The starting design is a nanobody modelled against a bacterial glucosamine-6-phosphate deaminase.

Target: MLNFTLTDNYAEMSTLAAKRVAQALERKPDLVMALPTGGTPIGLLQEMSRMARDNEADFSRAYSFNIDEYIPLTKDDPQSYYWFLENYFYQHANLPVENRFVPDVLAADLAVECARYERMIQDHGNFDLAVLGIGHDGHIGFNEPHSTHSPVCHVIDLNDETIEANARFFERREDVPRQAITLGMGTILKSKEIVLIANGESKAHVMKQLYECTAIDPLFPASFLLLHPDVTIICDREAASLIPSLR

Starting nanobody: QVQLQESGGGLVQAGGSLRLSCTASGRTDNIVAMGWFRQAPGKDREFVAAIFIVSGKTDNAGSVKGRFTISRDNAKNTVYLQMNSLKPEDTAVYYCAADDDPLFGSSGDDIYWGQGTQVTVSS

Predicted structure:
Amino acid sequence: MLNFTLTDNYAEMSTLAAKRVAQALERKPDLVMALPTGGTPIGLLQEMSRMARDNEADFSRAYSFNIDEYIPLTKDDPQSYYWFLENYFYQHANLPVENRFVPDVLAADLAVECARYERMIQDHGNFDLAVLGIGHDGHIGFNEPHSTHSPVCHVIDLNDETIEANARFFERREDVPRQAITLGMGTILKSKEIVLIANGESKAHVMKQLYECTAIDPLFPASFLLLHPDVTIICDREAASLIPSLR
Amino acid sequence: QVQLQESGGGLVQAGGSLRLSCTASGRTDNIVAMGWFRQAPGKDREFVAAIFIVSGKTDNAGSVKGRFTISRDNAKNTVYLQMNSLKPEDTAVYYCAADDDPLFGSSGDDIYWGQGTQVTVSS
């Protein structure tokens, strides 16, 4: 069941999401989390970091798993999602290095690595809390619109539009990421609680589509969230601007 | 929405210097990186330099390395491109850009563009 919560602006969305994380952490100090990357969660991650600095939240026993990562970007690459989480959150929150998990994108056999990552999540009891973003087309992680979906961690080929857009930032086209590793929707749906955050006018159409969604549609991957009993969607006023009943 | 306003362009002689600035306004809380691109007449838009907001790390295109320096005002949301030892080949419209993903221009991100500022380097 999808529960929509409207906030007035980006800062309030971020604060509310951070309070949900802190509440979960207070109930279970060894909280197992999946955390999002990109622009939307910056405020969330900064508020979690502030809570840690101010002793309002203690992440020293928590675990964090990346939802996805670009192949071949490693932990030291400033454009990697691991580096993003390190710089916005991990280093400020005293989350132990040994509790920070990301797929090894340079593993010799990526199918074996994906299975290892799935086993590691299972060995930690699956996620207590998954915090998600959403793409304009309804994708979660790199689970993009497609007629079939892997339910578990897997390798995905990036589409040509993504590769071409990114090519402008590299002197050599062979350095442009062409693949990623992502958790499948099945693994995400095993979470005890899911919080999805969305902000800004650019998300208004996808939020309207999700709000009106009544059936599972593999061409709209966020529709898989209808299968989960405890999903909270926190959005700001701009992201909810096309949903009159939330005004 | 994010609005980007460039300034500082103009006409300069080869070997001279210019400093471009770009101020972001509107929804700026999500910005992960800011940077500069340029487009010369009849050519594709090309990357010049970027700065990652939290780390402060910078990346420069090879063609401008050692001559151009990108920096950010501590007050936030304003980035600068210091252009030294300018060459006629640097003549272009310079565009500010902002991105909400660490991989600049990646799928599913919002990239925002300014209107551009003309830089003309005379020989």
């Amino acid at each position: 069941m999808l529960n929509f919560t409207l906030t007035d602006n980006y800062a309030e969305m971020s604060t509310l999401a951070a309070k949900r994380v802190a509440q979960a952490l207070e109930r279970k100090p060894d909280l197992v989390m999946a955390l999002p990357t990109g622009g939307t969660p910056i405020g969330l991650l900064q508020e979690m970091s502030r809570m840690a600095r101010d002793n309002e939240a203690d992440f020293s026993r928590a675990y964090s798993f990346n939802i996805d990562e670009y192949i071949p970007l490693t932990k030291d690459d400033p454009q990697s999602y691991y580096w993003f989480l390190e710089n916005y959150f991990y280093q400020h929150a005293n989350l132990p290095v040994e509790n920070r998990f990301v797929p090894d994108v340079l593993a010799a056999d990526l199918a074996v690595e994906c299975a290892r990552y799935e086993r590691m999540i299972q060995d930690h009891g699956n996620f207590d809390l998954a915090v998600l973003g959403i793409g304009h087309d309804g994708h979660i992680g790199f689970n993009e619109p497609h007629s079939t979906h892997s339910p578990v961690c897997h390798v995905i080929d990036l589409n040509d539009e993504t590769i071409e857009a990114n090519a402008r930032f590299f002197e050599r086209r062979e350095d442009v990421p062409r693949q990623a590793i992502t958790l499948g929707m099945g693994t995400i749906l095993k979470s005890k609680e899911i919080v999805l955050i969305a902000n800004g006018e650019s998300k208004a159409h996808v939020m309207k589509q999700l709000y009106e969604c009544t059936a599972i549609d593999p061409l709209f991957p966020a529709s898989f969230l209808l299968l989960h009993p405890d999903v909270t969607i926190i959005c700001d006023r701009e992201a909810a601007s096309l949903i009159p009943s939330l005004r | 929405q994010v609005q980007l306003q460039e300034s500082g362009g103009g006409l300069v002689q080869a070997g001279g210097s210019l400093r471009l600035s770009c101020t972001a306004s509107g929804r700026t809380d999500n910005i992960v990186a800011m940077g500069w691109f340029r487009q010369a007449p009849g050519k594709d838009r090309e990357f010049v330099a970027a700065i990652f907001i939290v780390s402060g790390k910078t990346d420069n295109a090879g063609s401008v390395k050692g001559r151009f320096t990108i920096s950010r005002d501590n007050a936030k949301n304003t980035v600068y491109l210091q252009m030294n030892s300018l060459k006629p080949e640097d003549t272009a419209v310079y565009y500010c850009a902002a991105d909400d993903d660490p991989l600049f221009g990646s799928s599913g991100d919002d990239i925002y563009w300014g209107q551009g500022t003309q830089v003309t380097v005379s020989s």

Numbering runs sequentially along each chain, without an antibody scheme. The nanobody's CDR3 lies against the target's Tyr70, Gln79, Tyr81 and Phe170. CDR1 reaches Tyr10 and Gly39, CDR2 meets Trp83 and Tyr88, and the framework rests against Phe169. All structures and binding changes here are computed by a prediction model, not measured.

Problem: The backbone of the binder's Asp100, in CDR3, hydrogen-bonds to that of the target's Gly39. Is D100N one to keep or cut?

Solution: Cut; predicted binding worsens, and the mutant cannot be placed reliably. Asparagine has the same backbone, so the lost charge may matter for shaping the loop.

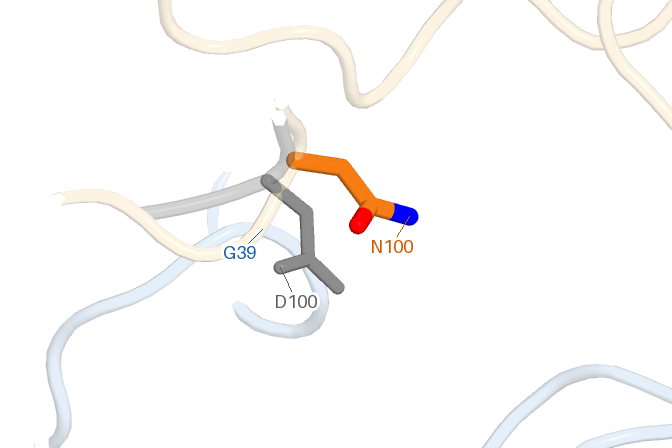
D100N near the target's Gly39, with the old side chain gray, the new one orange and target residues blue. Each close-up shows one of several predicted models, with close polar atoms joined by dashes; some don't hold up in repeat predictions, and the text doesn't count them.

Problem: In CDR1, Asn30 touches the target's Tyr10 and Gly39 and hydrogen-bonds to Asn199. Does N30S at least match the current lead?

Solution: No, its predicted binding falls short, and its position on the target is uncertain. Serine may be too short to reach Asn199.

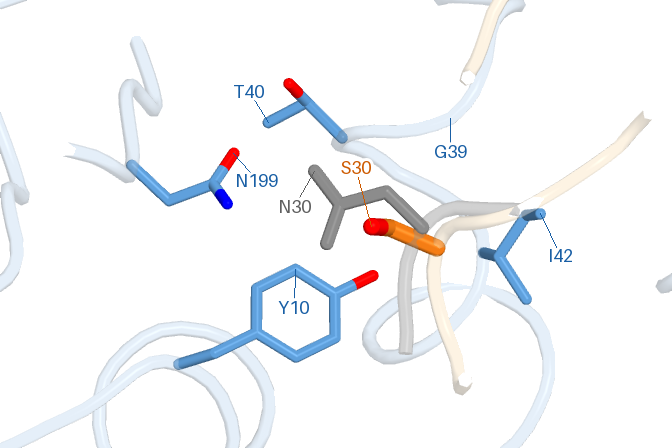
N30S with the target's Tyr10, Gly39 and Asn199.

Problem: Phe52, in CDR2, leans against the target's Gln79. Should F52L go forward?

Solution: Yes; it boosts predicted binding and joins the current lead. Leu52 meets Pro78 instead, and the binder's Asp101 gains a hydrogen bond to the target's Tyr70, though contacts with Ile42, Thr162 and Asn166 are lost. The smaller side chain may let the loops settle more comfortably.

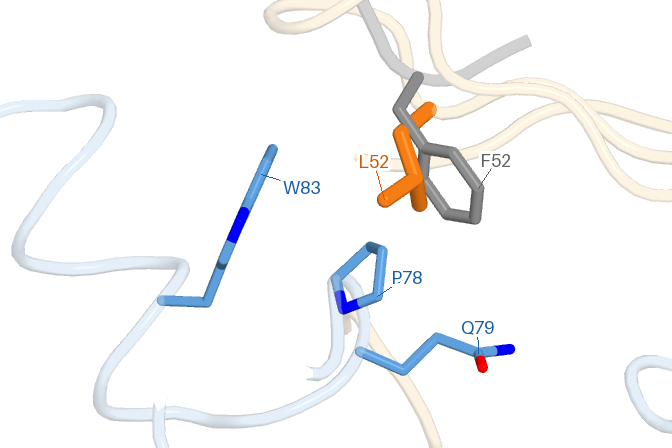
F52L with the target's Pro78, Gln79 and Trp83.

Problem: Gly108, in CDR3, makes no lasting contact with the target. Would G108R give a firmer hold?

Solution: Yes, the predicted hold is firmer, and the edit stays. Arg108 hydrogen-bonds to the target's Tyr81, His139 and Gly141 backbone, lies against Phe142 and forms a salt bridge with Glu144. Its long, positive side chain seems to reach a polar patch that glycine leaves unused.

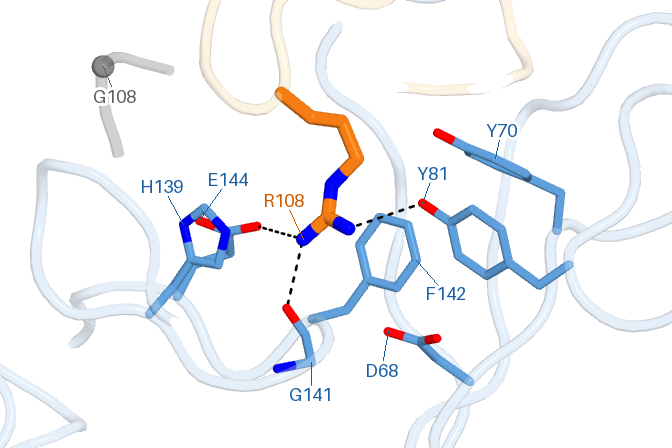
G108R with the target's Tyr81, His139, Phe142 and Glu144, the old binder overlaid on the new pose.

Problem: Next door, Asp109 hydrogen-bonds to the target's His136 and forms a salt bridge with Lys203. What is the call on D109M?

Solution: Cut; predicted binding drops. Met109 finds no stable partner, probably because a neutral, greasy chain cannot replace those polar bonds.

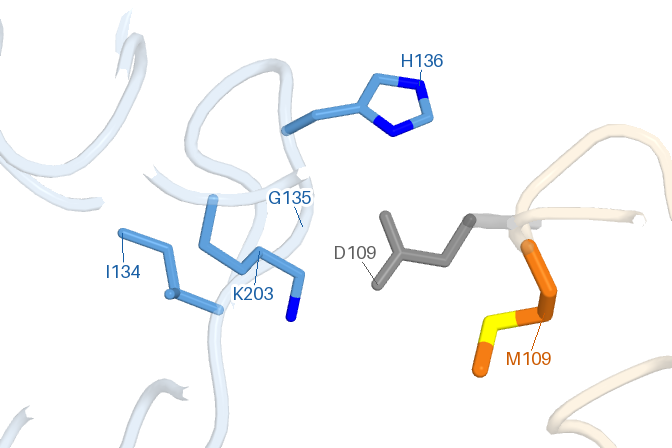
D109M with the target's His136 and Lys203.

Problem: Leu103, in CDR3, nestles among the target's Tyr70, Gln79, Asn166, Phe170 and Pro177. Does L103H measure up to the current lead?

Solution: No, it is predicted to bind less well. His103 picks up Leu73, Tyr81 and a hydrogen bond to the Gln79 backbone, but leaves Asn166, Phe170 and Pro177. A flat, polar ring appears a poorer fit for this largely hydrophobic pocket.

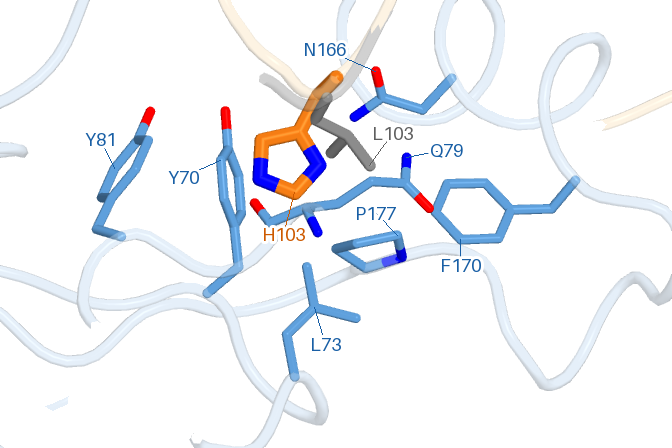
L103H with the target's Tyr70, Gln79, Phe170 and Pro177.

Problem: Tyr112, in CDR3, only grazes the target's Ser202. Does Y112D belong in the next round?

Solution: It is optional; predicted binding is about the same, and the current lead stands. Asp112 has no persistent contact, suggesting that this position contributes little.

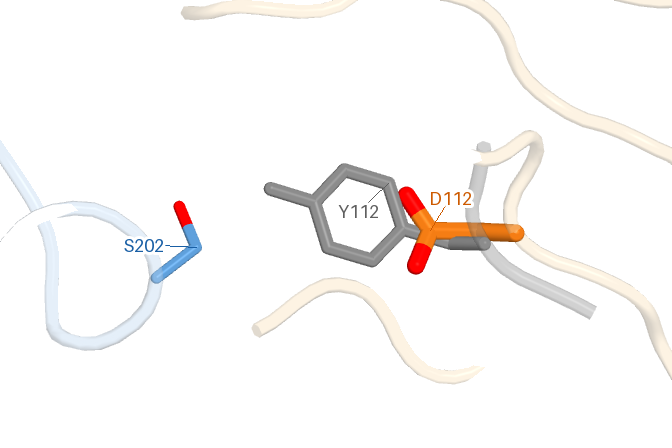
Y112D beside the target's Ser202.

Problem: The binder's Leu52 rests against the target's Pro78. Would L52R tighten the grip?

Solution: No, the predicted grip is about as firm, so leucine stays. Arg52 merely brushes Pro78 and Gln79. Perhaps the earlier gain came more from removing phenylalanine than from leucine's own contact.

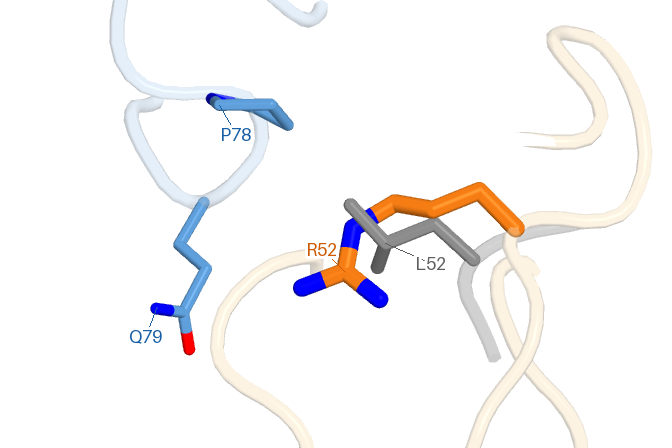
L52R with the target's Pro78 and Gln79.

Problem: Back to Asp109, partner of the target's His136 and Lys203. Do we keep D109L?

Solution: No; predicted binding weakens. Leu109 touches His136 but supplies neither hydrogen bonds nor a salt bridge. As with methionine, hydrophobic bulk seems a poor exchange for the carboxylate.

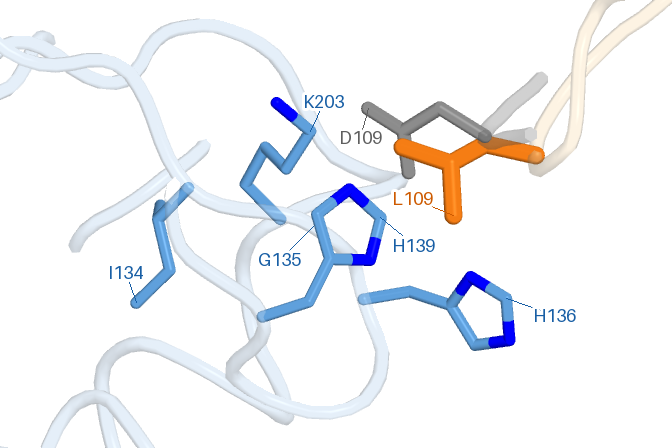
D109L with the target's His136 and Lys203.

Problem: Leu103 sits in the pocket lined by the target's Tyr70, Phe170 and Pro177. Is L103I at least as good?

Solution: No, it falls below the current lead in predicted binding. Ile103 retains leucine's partners and adds Leu73, so its contacts do not explain the drop. Branching closer to the backbone may strain the fit.

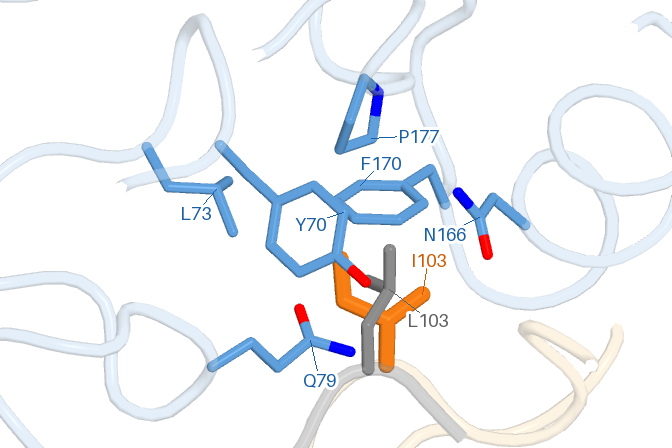
L103I with the target's Tyr70, Leu73, Phe170 and Pro177.

Problem: Asp59, in CDR2, lightly touches the target's Phe169. Should D59N advance?

Solution: No; it undermines predicted binding. Asn59 contacts Phe169 and Phe170 and hydrogen-bonds to the Phe169 backbone. Elsewhere, the binder's Asp101 loses Tyr70 and its Val32 loses Gly38, which may outweigh the local gain.

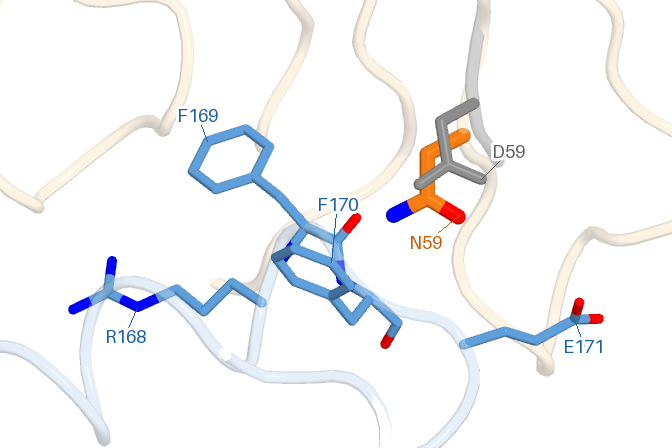
D59N with the target's Phe169 and Phe170.

Problem: Arg108 engages the target's Tyr81, His139, Gly141, Phe142 and Glu144. Would R108Q hold on more firmly?

Solution: No, less firmly, by prediction. Gln108 keeps His139 and Phe142 but loses the rest, including the salt bridge. Arginine's reach and charge both seem useful.

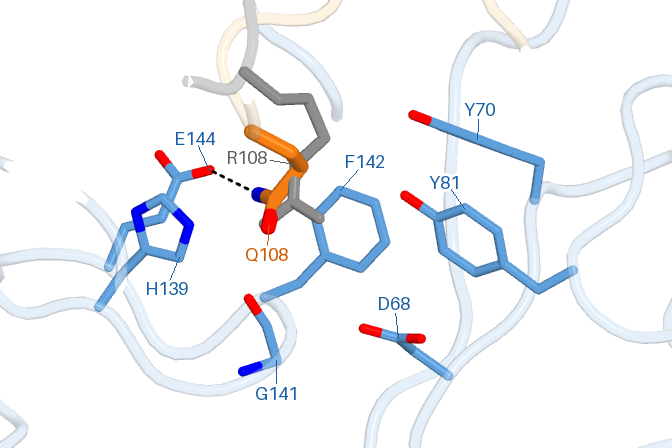
R108Q with the target's Tyr81, His139, Phe142 and Glu144.

Problem: R108L replaces the same arginine, with its hydrogen bonds and its salt bridge to the target's Glu144. Keep or cut?

Solution: Cut; computed binding worsens. Leu108 abandons that patch and touches Ala165, presumably because it has no polar group to offer.

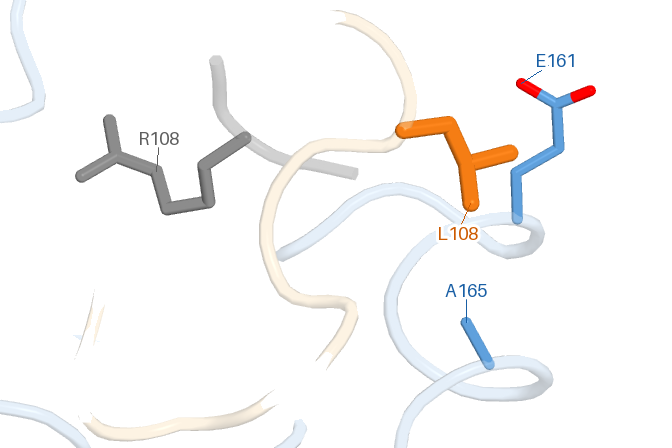
R108L with the target's Glu161 and Ala165, the old binder overlaid on the new pose.

Problem: Gly105, in CDR3, skims the target's Ala165, Asn166 and Phe169. Can G105N match the current lead?

Solution: No, predicted binding falls far short. Asn105 hydrogen-bonds to Thr162, but the binder's Leu103 loses the target's Phe170. Adding a side chain may push the loop out of place.

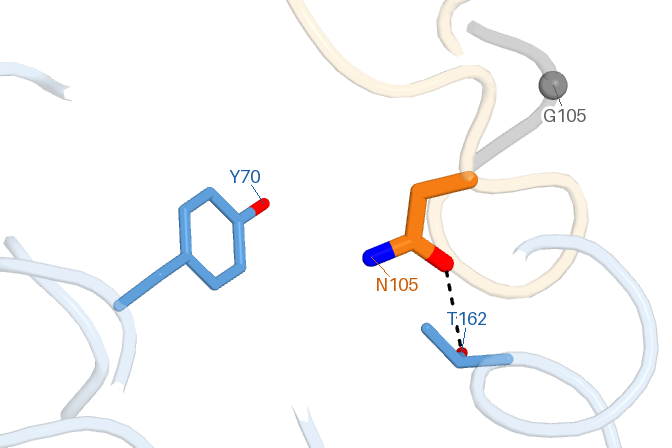
G105N with the target's Tyr70 and Thr162, the old binder overlaid on the new pose.

Problem: Lys57, in CDR2, lies against the target's Pro78. Should K57S be carried forward?

Solution: Yes; predicted binding improves, making this mutant the current lead. Ser57 also touches Pro78, so the contacts offer no clear explanation. Shedding a long, flexible, charged side chain may help.

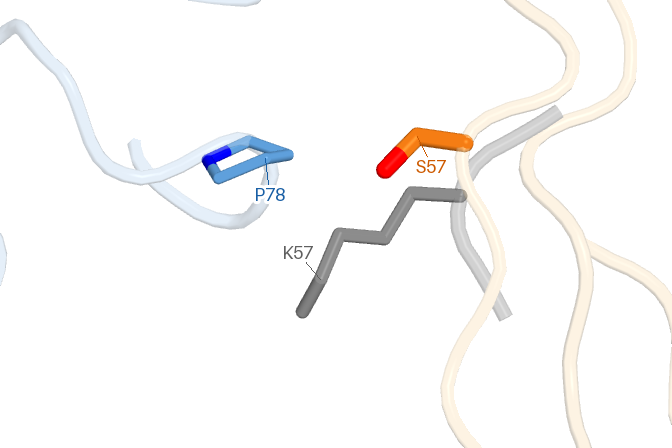
K57S beside the target's Pro78.

Problem: Gly105 sits just within reach of the target's Ala165, Asn166 and Phe169. Would G105Y strengthen the hold?

Solution: No, the modelled hold is weaker, although Tyr105 rests against Phe169. Together with the asparagine result, this suggests the loop needs glycine's small size or flexibility.

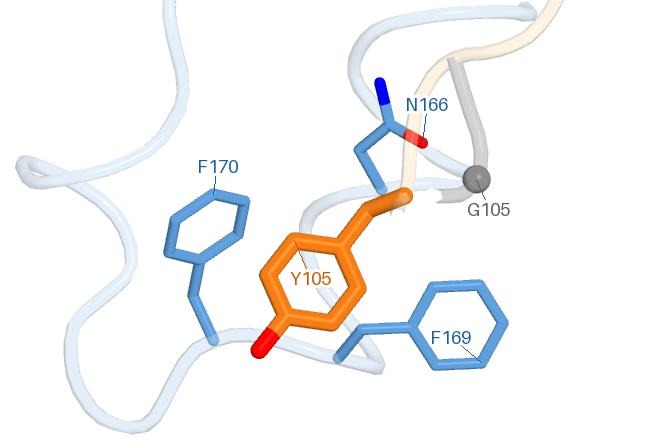
G105Y with the target's Asn166, Phe169 and Phe170.

The best design overall is F52L+K57S+G108R, predicted to bind far better than the start.

Final nanobody: QVQLQESGGGLVQAGGSLRLSCTASGRTDNIVAMGWFRQAPGKDREFVAAILIVSGSTDNAGSVKGRFTISRDNAKNTVYLQMNSLKPEDTAVYYCAADDDPLFGSSRDDIYWGQGTQVTVSS

Its modelled interface is moderately confident. Arg108's contacts and Asp109's salt bridge do not persist in this final model, so those explanations remain tentative.

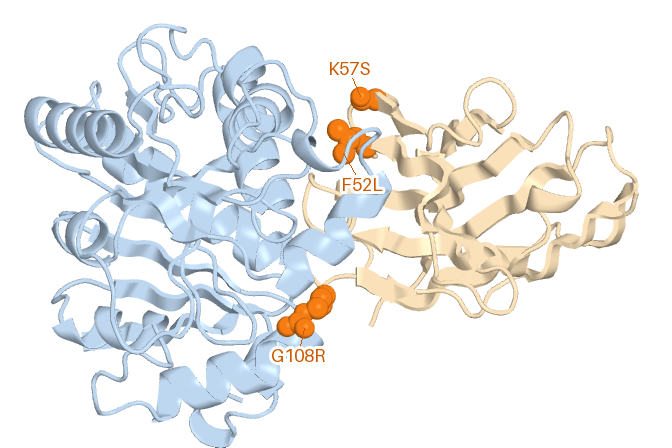
The final complex, with the target pale blue, the binder pale orange and side chains that differ from the start as orange spheres.

So what does this target want? The predictions favor a binder anchored by CDR3, with Leu103 against the target's Tyr70 and Phe170, Asp101 hydrogen-bonded to Tyr70 and Tyr81, and Asp100 beside Gly39. The binder's Asn30 reaches the target's Asn199, while its Phe37, Phe47 and Phe104 surround Phe169, though these phenylalanines and Asp101 were never varied.

The predictions also favor a long, positive side chain at binder position 108, acidic residues at 59 and 109, glycine at 105 and serine over lysine at 57. Position 52 does better with leucine or arginine than phenylalanine, and 112 accepts tyrosine or aspartate. They argue against neutralizing Asp100, shortening Asn30, reshaping Leu103, adding bulk at 105, or putting hydrophobic residues at 108 and 109.